Minibinder design against the flagellum biosynthesis repressor protein FlbT

Target sequence: MALKLTLKPDEKIIVNGCEMRNSSRRHVMIIESHADVVRGHDLLDEGDAATPVSRVYYLIQCVLVRANLRDKLVPVIQKDLATLATIFGGSNLSQIFEAASFVSLSDYYKALRALRPVMRYEAELLTFKVGQAVRDDFDMPAPPAAAPAVSEYAR

Starting binder sequence: NSPAERRRERIRRRIRAALRRGIVFTAGEILLIRSGLINQGFSPDEVRRIVAALREARRRAARQ

A model of the two together, with the target as the first chain:
């Protein structure tokens, strides 16, 4: 049961907690056995961890690849997940609880997977794309040149 | 017509669209939005108006 991975130049991945980086050329890698793979587009650099959810995601990513950080970071991760649970509701809240459960089981791969939808929602929230088509809002009526004064955001 | 002002205008349009569509945010999400607006350079007066509109949408939804 082989997994075939097409890797972009310089793409980073994590395979079973092992951080790897592809060379300057596109390559195909075949993983012969089962592996927990985190693809490059699901990895954060430290500079990308600027929001509450992305910070927790990045900390979990760190303990996934560096077990010696667990004793120091896992308590911080759990405290931060509890804080996130006071912010979000609905399915996001369920995913946060699931991530906290996986962290307590030392299954950091599944914890990352549980948080991805929440991190995506946070990014959409902070760019104000929640619940709409992401292409553009061009087919929305243009705002009037002179918006009503009192409650331009109500309607 | 700076890049920052274009970003703010896009944000205004999206907020109005979200309100027209009846999207309701949690109290915690509204505080995140408030912080995001401040970081994008919205004036304190405009931040207050936006937050008030989001909170009013919550109140209207809760009356159902």
């Amino acid at each position: 049961m082989a997994l075939k991975l097409t890797l972009k130049p310089d793409e980073k991945i994590i395979v079973n907690g092992c951080e790897m980086r592809n060379s300057s050329r596109r390559h195909v890698m075949i993983i012969e056995s089962h592996a927990d793979v985190v693809r490059g587009h699901d990895l954060l650099d430290e500079g990308d961890a600027a929001t509450p959810v992305s910070r927790v995601y990045y900390l979990i990513q760190c303990v996934l690849v560096r077990a010696n950080l667990r004793d120091k970071l896992v308590p911080v991760i759990q405290k931060d997940l509890a804080t996130l649970a006071t912010i979000f509701g609905g399915s996001n809240l369920s995913q946060i609880f699931e991530a906290a459960s996986f962290v307590s089981l030392s299954d950091y791969y599944k914890a990352l997977r549980a948080l991805r939808p929440v991190m995506r929602y946070e990014a959409e929230l902070l760019t104000f794309k929640v619940g709409q088509a992401v292409r553009d809002d061009f087919d929305m009526p243009a705002p009037p040149a002179a918006a009503p004064a009192v409650s331009e955001y109500a309607r | 017509n700076s890049p920052a002002e274009r970003r703010r205008e896009r944000i205004r349009r999206r907020i109005r669209a979200a309100l027209r569509r009846g999207i309701v945010f949690t109290a915690g999400e509204i505080l995140l939005i408030r912080s995001g607006l401040i970081n994008q350079g919205f004036s304190p007066d405009e931040v207050r108006r936006i937050v008030a509109a989001l909170r009013e949408a919550r109140r209207r939804a809760a009356r159902q």

All structures and binding effects described here, however plausible, are computed predictions rather than measurements.

Mutant 1. Due to R7->E/R14->E, the predicted interaction is reinforced. Both changes lie in the binder's first helix, where position 7 has no lasting target contact before or after. Binder R14 lies against target F128 and hydrogen-bonds to the backbone of target T127; E14 keeps only the F128 contact. The pose shifts, and binder R10 now hydrogen-bonds to the backbone of target T127 and F128. Arginine suits exposed carbonyl oxygens, so R10 may be taking over that role, though neither change can be credited alone. This becomes the best design so far.

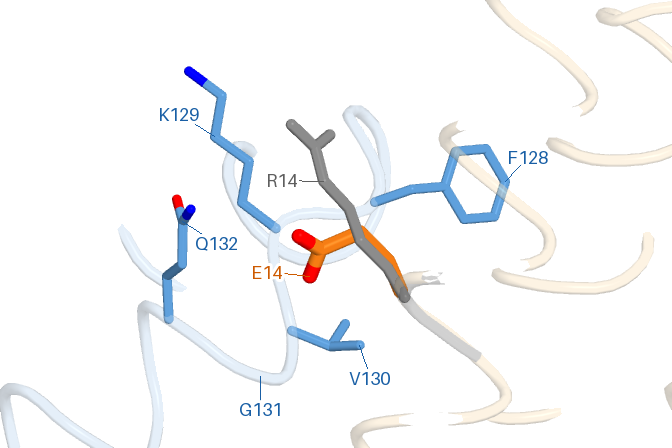
R14->E near target F128, K129, V130, G131 and Q132, with the old binder laid onto the new pose; the old side chain is gray, the new one orange and the target's residues blue. Throughout, dashed lines are the polar contacts of just the one model drawn; a bond that most other predictions lack is treated as absent in the text.

Mutant 2. In the event of I11->T/A53->S, affinity for the target is expected to decrease. In the first helix, binder T11 still meets target F128, but offers the ring less nonpolar surface than isoleucine. In the third helix, S53 gives up the contact alanine makes with target Y153. The binder moves, bringing its I33 and Q40 against F128, apparently without making up for the added hydroxyls beside aromatic rings. The mutant is dropped.

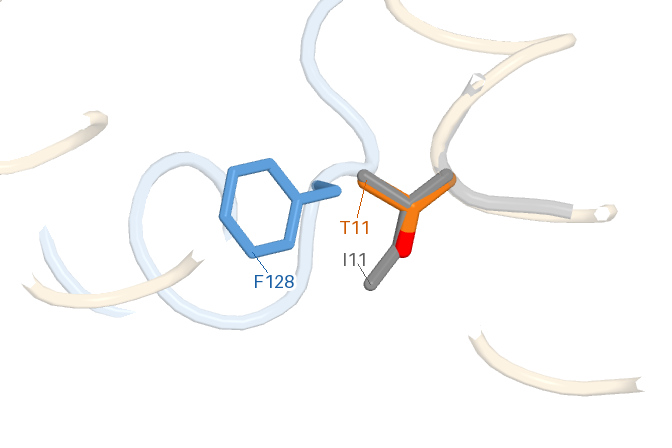
I11->T beside target F128.

Mutant 3. The R21->K/L37->W variant is predicted to show weaker binding than the best design so far. Binder R21, in the first helix, hydrogen-bonds to the backbone of target G131, whereas the shorter lysine finds no stable partner. In the second helix, binder L37 rests against target F128, which the bulkier tryptophan only grazes in a shifted pose. Either loss could account for the result, and neither change is kept.

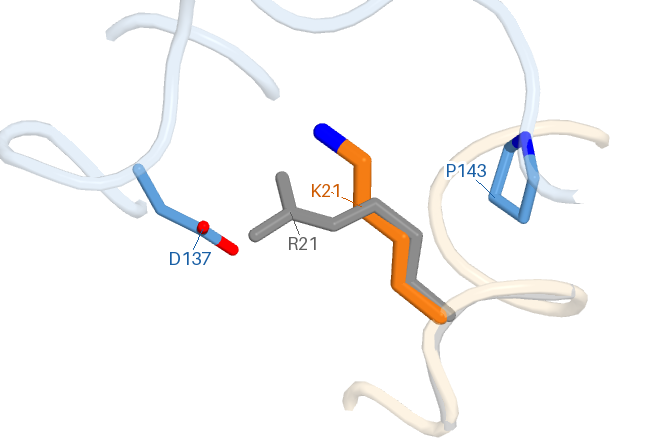
R21->K with target D137 and P143, the old binder laid onto the new pose.

Mutant 4. With F25->W/T26->I, the binder is predicted to fall far short of the best design so far. Both positions lie in the loop between the binder's first and second helices. F25 sits against target L125 and V130, and T26 hydrogen-bonds to the backbone of target I87. The mutant cannot be placed reliably on the target, so its contacts are unknown. Tryptophan may be too large for the space, and isoleucine has no hydroxyl to offer the backbone. Both changes are discarded.

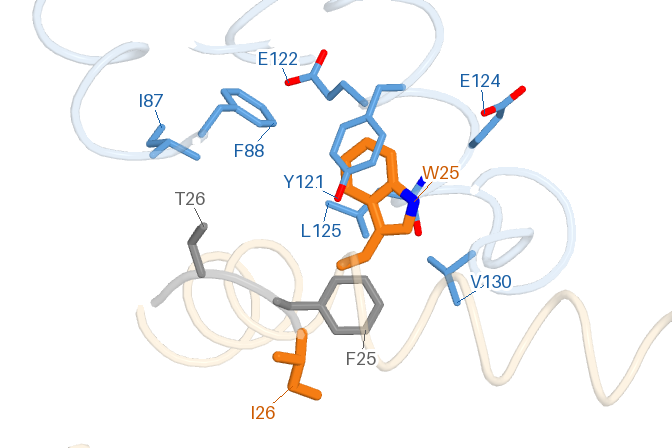
F25->W/T26->I laid onto the earlier design's pose, near target I87, F88, Y121, L125 and V130.

Mutant 5. For predicted binding to the target, L32->M/G36->Y is about neutral. In the binder's second helix, L32 contacts target F88 and L125; the flexible methionine keeps L125 and trades F88 for P52, I87, E122 and L126. Binder G36 hardly reaches target F128, while tyrosine lies against it and against T51 and L126. As the pose shifts, binder E14 forms a salt bridge with target K129, and binder A18 and I23 meet target F128 and K129, respectively. However, binder R10 and T26 lose their hydrogen bonds to the target backbone. Gains and losses seem to cancel, and the best design so far stands.

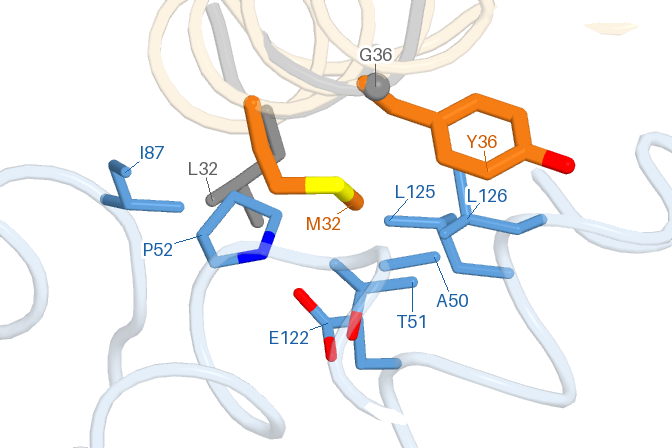
L32->M/G36->Y with target T51, P52, I87, E122, L125 and L126, the old binder laid onto the new pose.

Mutant 6. R20->Y/E29->M: computed binding deteriorates sharply versus the best design so far. Binder R20, in the first helix, only brushes target P143. Binder E29, in the second, nestles against target F88, Y121 and L125 and hydrogen-bonds to Y121. No dependable pose emerges for the mutant. Methionine can mimic the nonpolar stem of glutamate but not its carboxylate, which makes position 29 the likelier cause. The mutant is set aside.

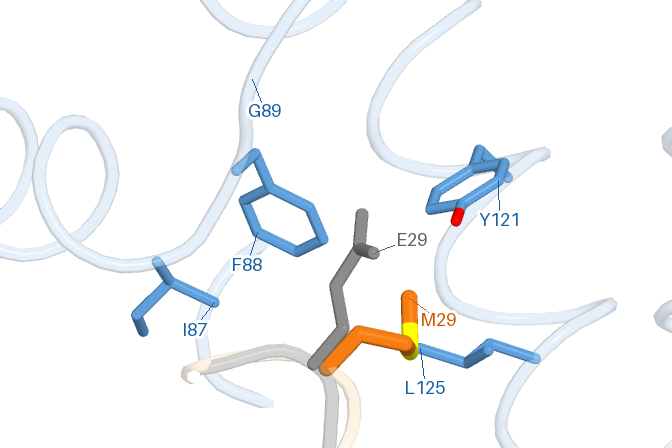
E29->M laid onto the earlier design's pose, near target I87, F88, G89, Y121 and L125.

Mutant 7. Due to G28->S/I33->L, the modelled interaction is severely undermined. Locally, both second-helix changes add contact: serine presses on target I87, which glycine scarcely reaches, and leucine keeps isoleucine's contact with target L125 while adding F128. Binder E14 also gains hydrogen bonds to the backbone of target V130 and G131. But in the shifted pose, binder E29 and L32 both leave target F88, and L32 leaves L125 too. The new side chains may be levering the helix off its hydrophobic seat. Neither is kept.

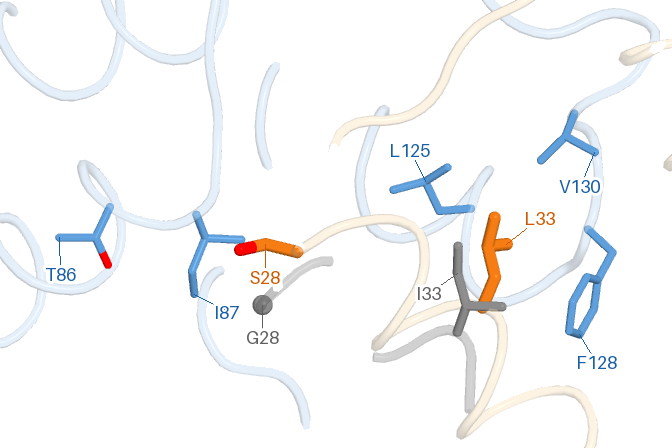
G28->S/I33->L with target T86, I87, L125, F128 and V130.

Mutant 8. In the event of E29->D/E56->P, affinity is expected to decrease greatly. The mutant has no trustworthy placement. Aspartate preserves the charge of binder E29 but is a methylene shorter, so it may fail to reach target Y121 or cover F88 and L125. Binder E56 has no regular target contact, yet proline there could distort the third helix. The effects cannot be separated, and the pair is dropped.

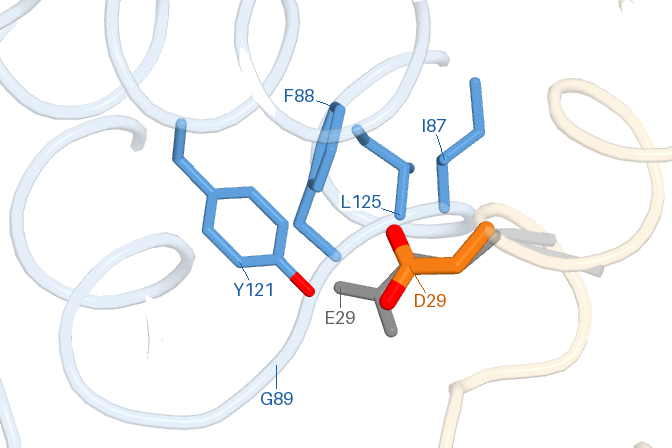
E29->D laid onto the earlier design's pose, near target I87, F88, G89, Y121 and L125.

Mutant 9. The E14->L/E29->I variant is predicted to bind far more weakly than the best design so far. Again the complex cannot be modelled with confidence. Leucine could in principle maintain the contact of binder E14 with target F128. Isoleucine at binder position 29, however, branches close to the backbone and cannot hydrogen-bond to target Y121, so it is the more suspect change. The mutant is discarded.

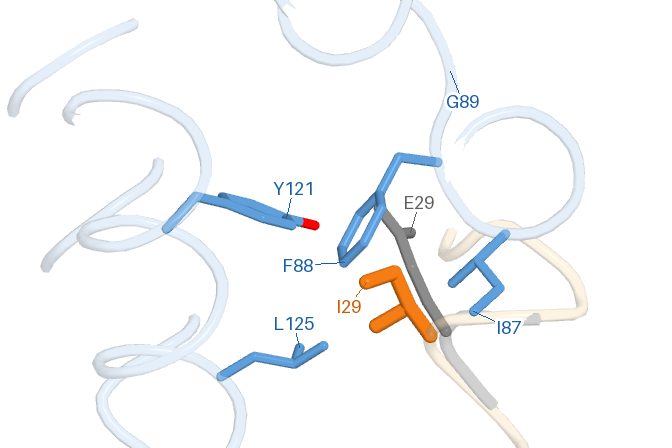
E29->I laid onto the earlier design's pose, near target I87, F88, G89, Y121 and L125.

Mutant 10. With A18->G/L19->I, the binder is predicted to outperform the best design so far. In the first helix, binder A18 has a glancing contact with target V130 that glycine lacks, and I19 lies against target Y153 just as leucine does. Binder E14 loses its close contact with target F128. These contacts do not explain the gain. Both changes are carried forward in the new best design so far.

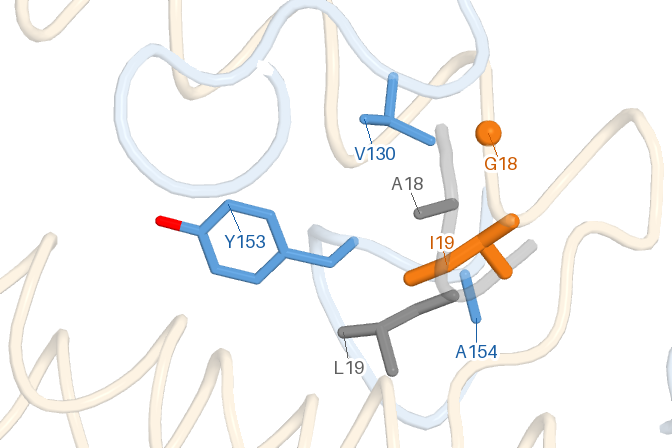
A18->G/L19->I with target V130, Y153 and A154.

Mutant 11. For binding to the target, E29->L/I50->L is predicted to be highly detrimental. No reliable pose is found. Binder I50, in the third helix, contacts target Y153, and leucine is a conservative replacement. Leucine at binder position 29 removes the hydrogen bond to target Y121, suggesting once more that hydrophobic bulk cannot stand in for glutamate. Neither change is kept.

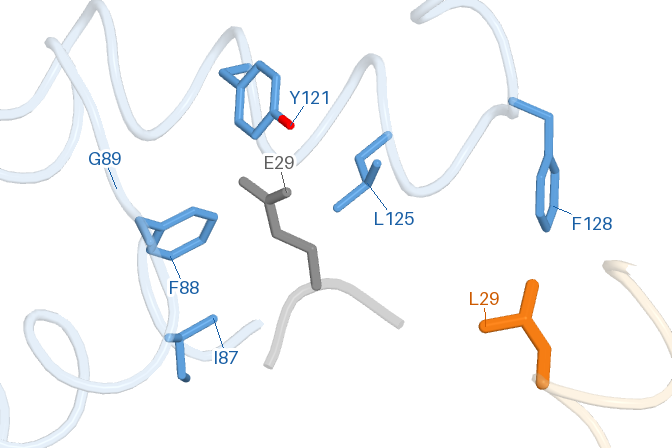
E29->L laid onto the earlier design's pose, near target F88, Y121, L125 and F128.

Mutant 12. I15->V/I19->L: predicted binding deteriorates steeply versus the best design so far. In the first helix, binder I15 only skims target Y153, while valine settles against target F128, as does binder E14. But the pose shifts, L19 lacks the Y153 contact of I19, and binder R10 loses its hydrogen bond to the F128 backbone. Leucine at 19 does reach Y153 in an earlier design, so any fault may depend on its neighbors, now V15 and G18. The mutant is dropped.

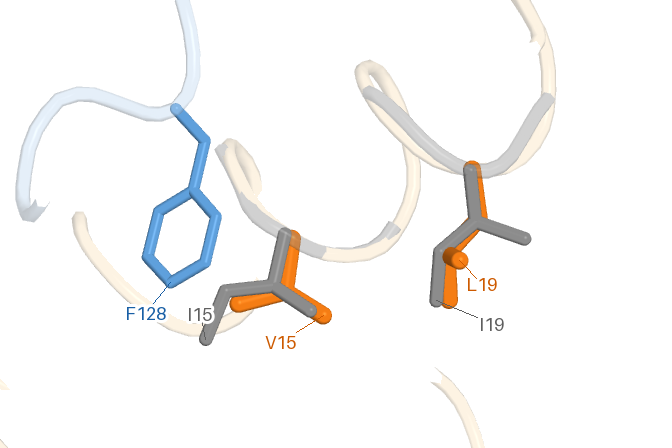
I15->V/I19->L with target F128, the old binder laid onto the new pose.

Mutant 13. Due to E14->Q/E46->K, the computed interaction is undermined. Binder E14 is in marginal contact with target F128 and Q132, and glutamine leans onto Q132. In the third helix, binder E46 rests against target Y153 and hydrogen-bonds to it, despite the like charge of nearby target E152. Lysine removes that repulsion but makes no lasting contact, and binder I50 also leaves Y153 as the pose moves. Holding the tyrosine appears to matter more than matching the charge. The mutant is set aside.

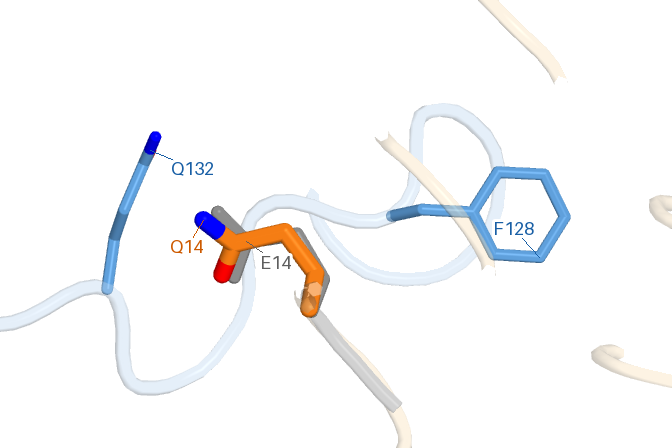
E14->Q with target F128 and Q132, the old binder laid onto the new pose.

Mutant 14. In the event of I15->V/N39->D, affinity is expected to increase greatly. Binder V15 again exchanges isoleucine's faint contact with target Y153 for packing against target F128. Binder E14 and F25 join it on that ring, and binder R10 gains contact with target K129, while binder L32 leaves target I87 and binder L37 leaves F128. Position 39, in the second helix, has no persistent target contact as either residue. The regrouping around F128 may explain the gain, but valine also appears in mutant 12 with the opposite outcome, so it cannot take the credit alone. This becomes the best design so far.

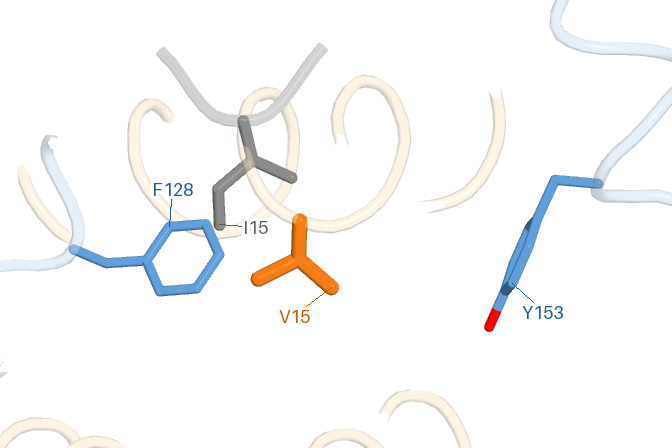
I15->V with target F128 and Y153.

Mutant 15. The E29->F/L32->E variant is predicted to bind far more weakly than the best design so far. Its position on the target is unresolved. Phenylalanine at binder position 29 adds bulk and cannot hydrogen-bond to target Y121. Glutamate at 32 would put a charge where binder L32 meets the nonpolar target P52, F88 and L125, probably a costly burial. Both changes are discarded.

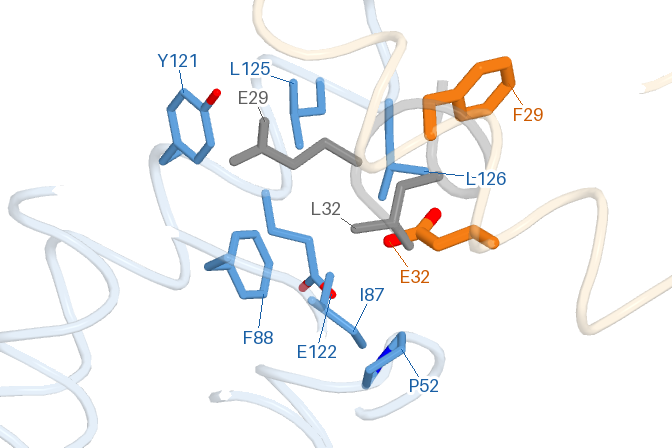
E29->F/L32->E laid onto the earlier design's pose, near target P52, F88, Y121 and L125.

Mutant 16. With F25->Y/E29->R, the binder is predicted to underperform the best design so far by a wide margin. It adopts a different pose, in which neither new residue holds the target. Lost are the contacts of binder F25 with target L125, F128 and V130, and those of binder E29 with target F88, Y121 and L125. An added hydroxyl and a longer, positive side chain may each fit poorly in these largely nonpolar surroundings. The mutant is dropped.

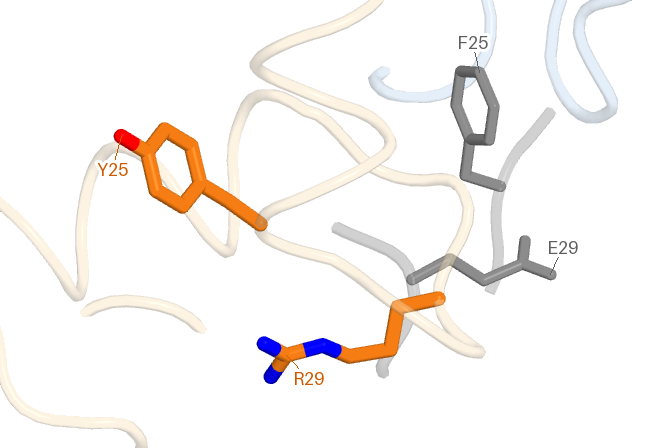
F25->Y/E29->R with the old binder laid onto the new pose and no target residue close enough to draw.

The overall best is mutant 14, carrying R7->E/R14->E/I15->V/A18->G/L19->I/N39->D. It has a confidently modelled interface and is predicted to bind far better than the starting design.

Final binder sequence: NSPAERERERIRREVRAGIRRGIVFTAGEILLIRSGLIDQGFSPDEVRRIVAALREARRRAARQ

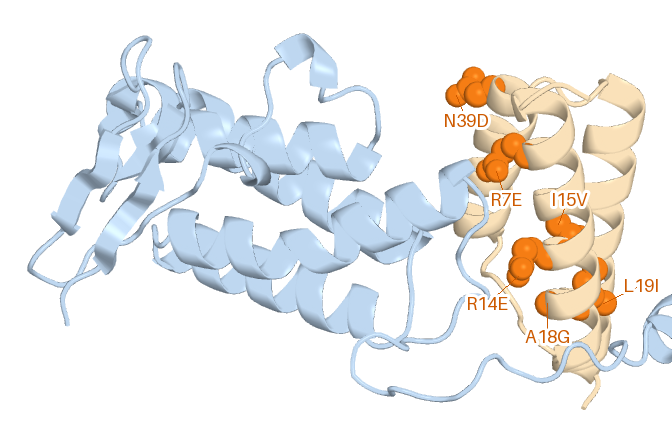
The whole final complex, with the target pale blue, the binder pale orange and side chains that differ from the start as orange spheres.

Against FlbT, the predictions favor glutamate at binder position 29, lying against target F88, Y121 and L125 and hydrogen-bonding to Y121. Every mutant replacing it fares far worse, although each carries a second change. They also favor nonpolar packing from binder F25, L32 and I33 on target L125, with L32 covering P52 and F88, and from binder I11, V15, F25 and I33 around the target's loop residue F128, joined by E14. Hydrogen-bond donors suit the exposed target backbone: binder R10 at T127 and F128, and binder T26 at I87. Binder R16 and I19 cover target Y153, and keeping E46 and I50 also appears prudent.

The predictions disfavor polar or charged replacements at the nonpolar contacts, larger rings at binder positions 25 and 37, and changes that pull the second helix off target F88. Added contacts bring no predicted gain in the mutants that lose these anchors, and because all changes come in pairs, each single-position preference remains an inference.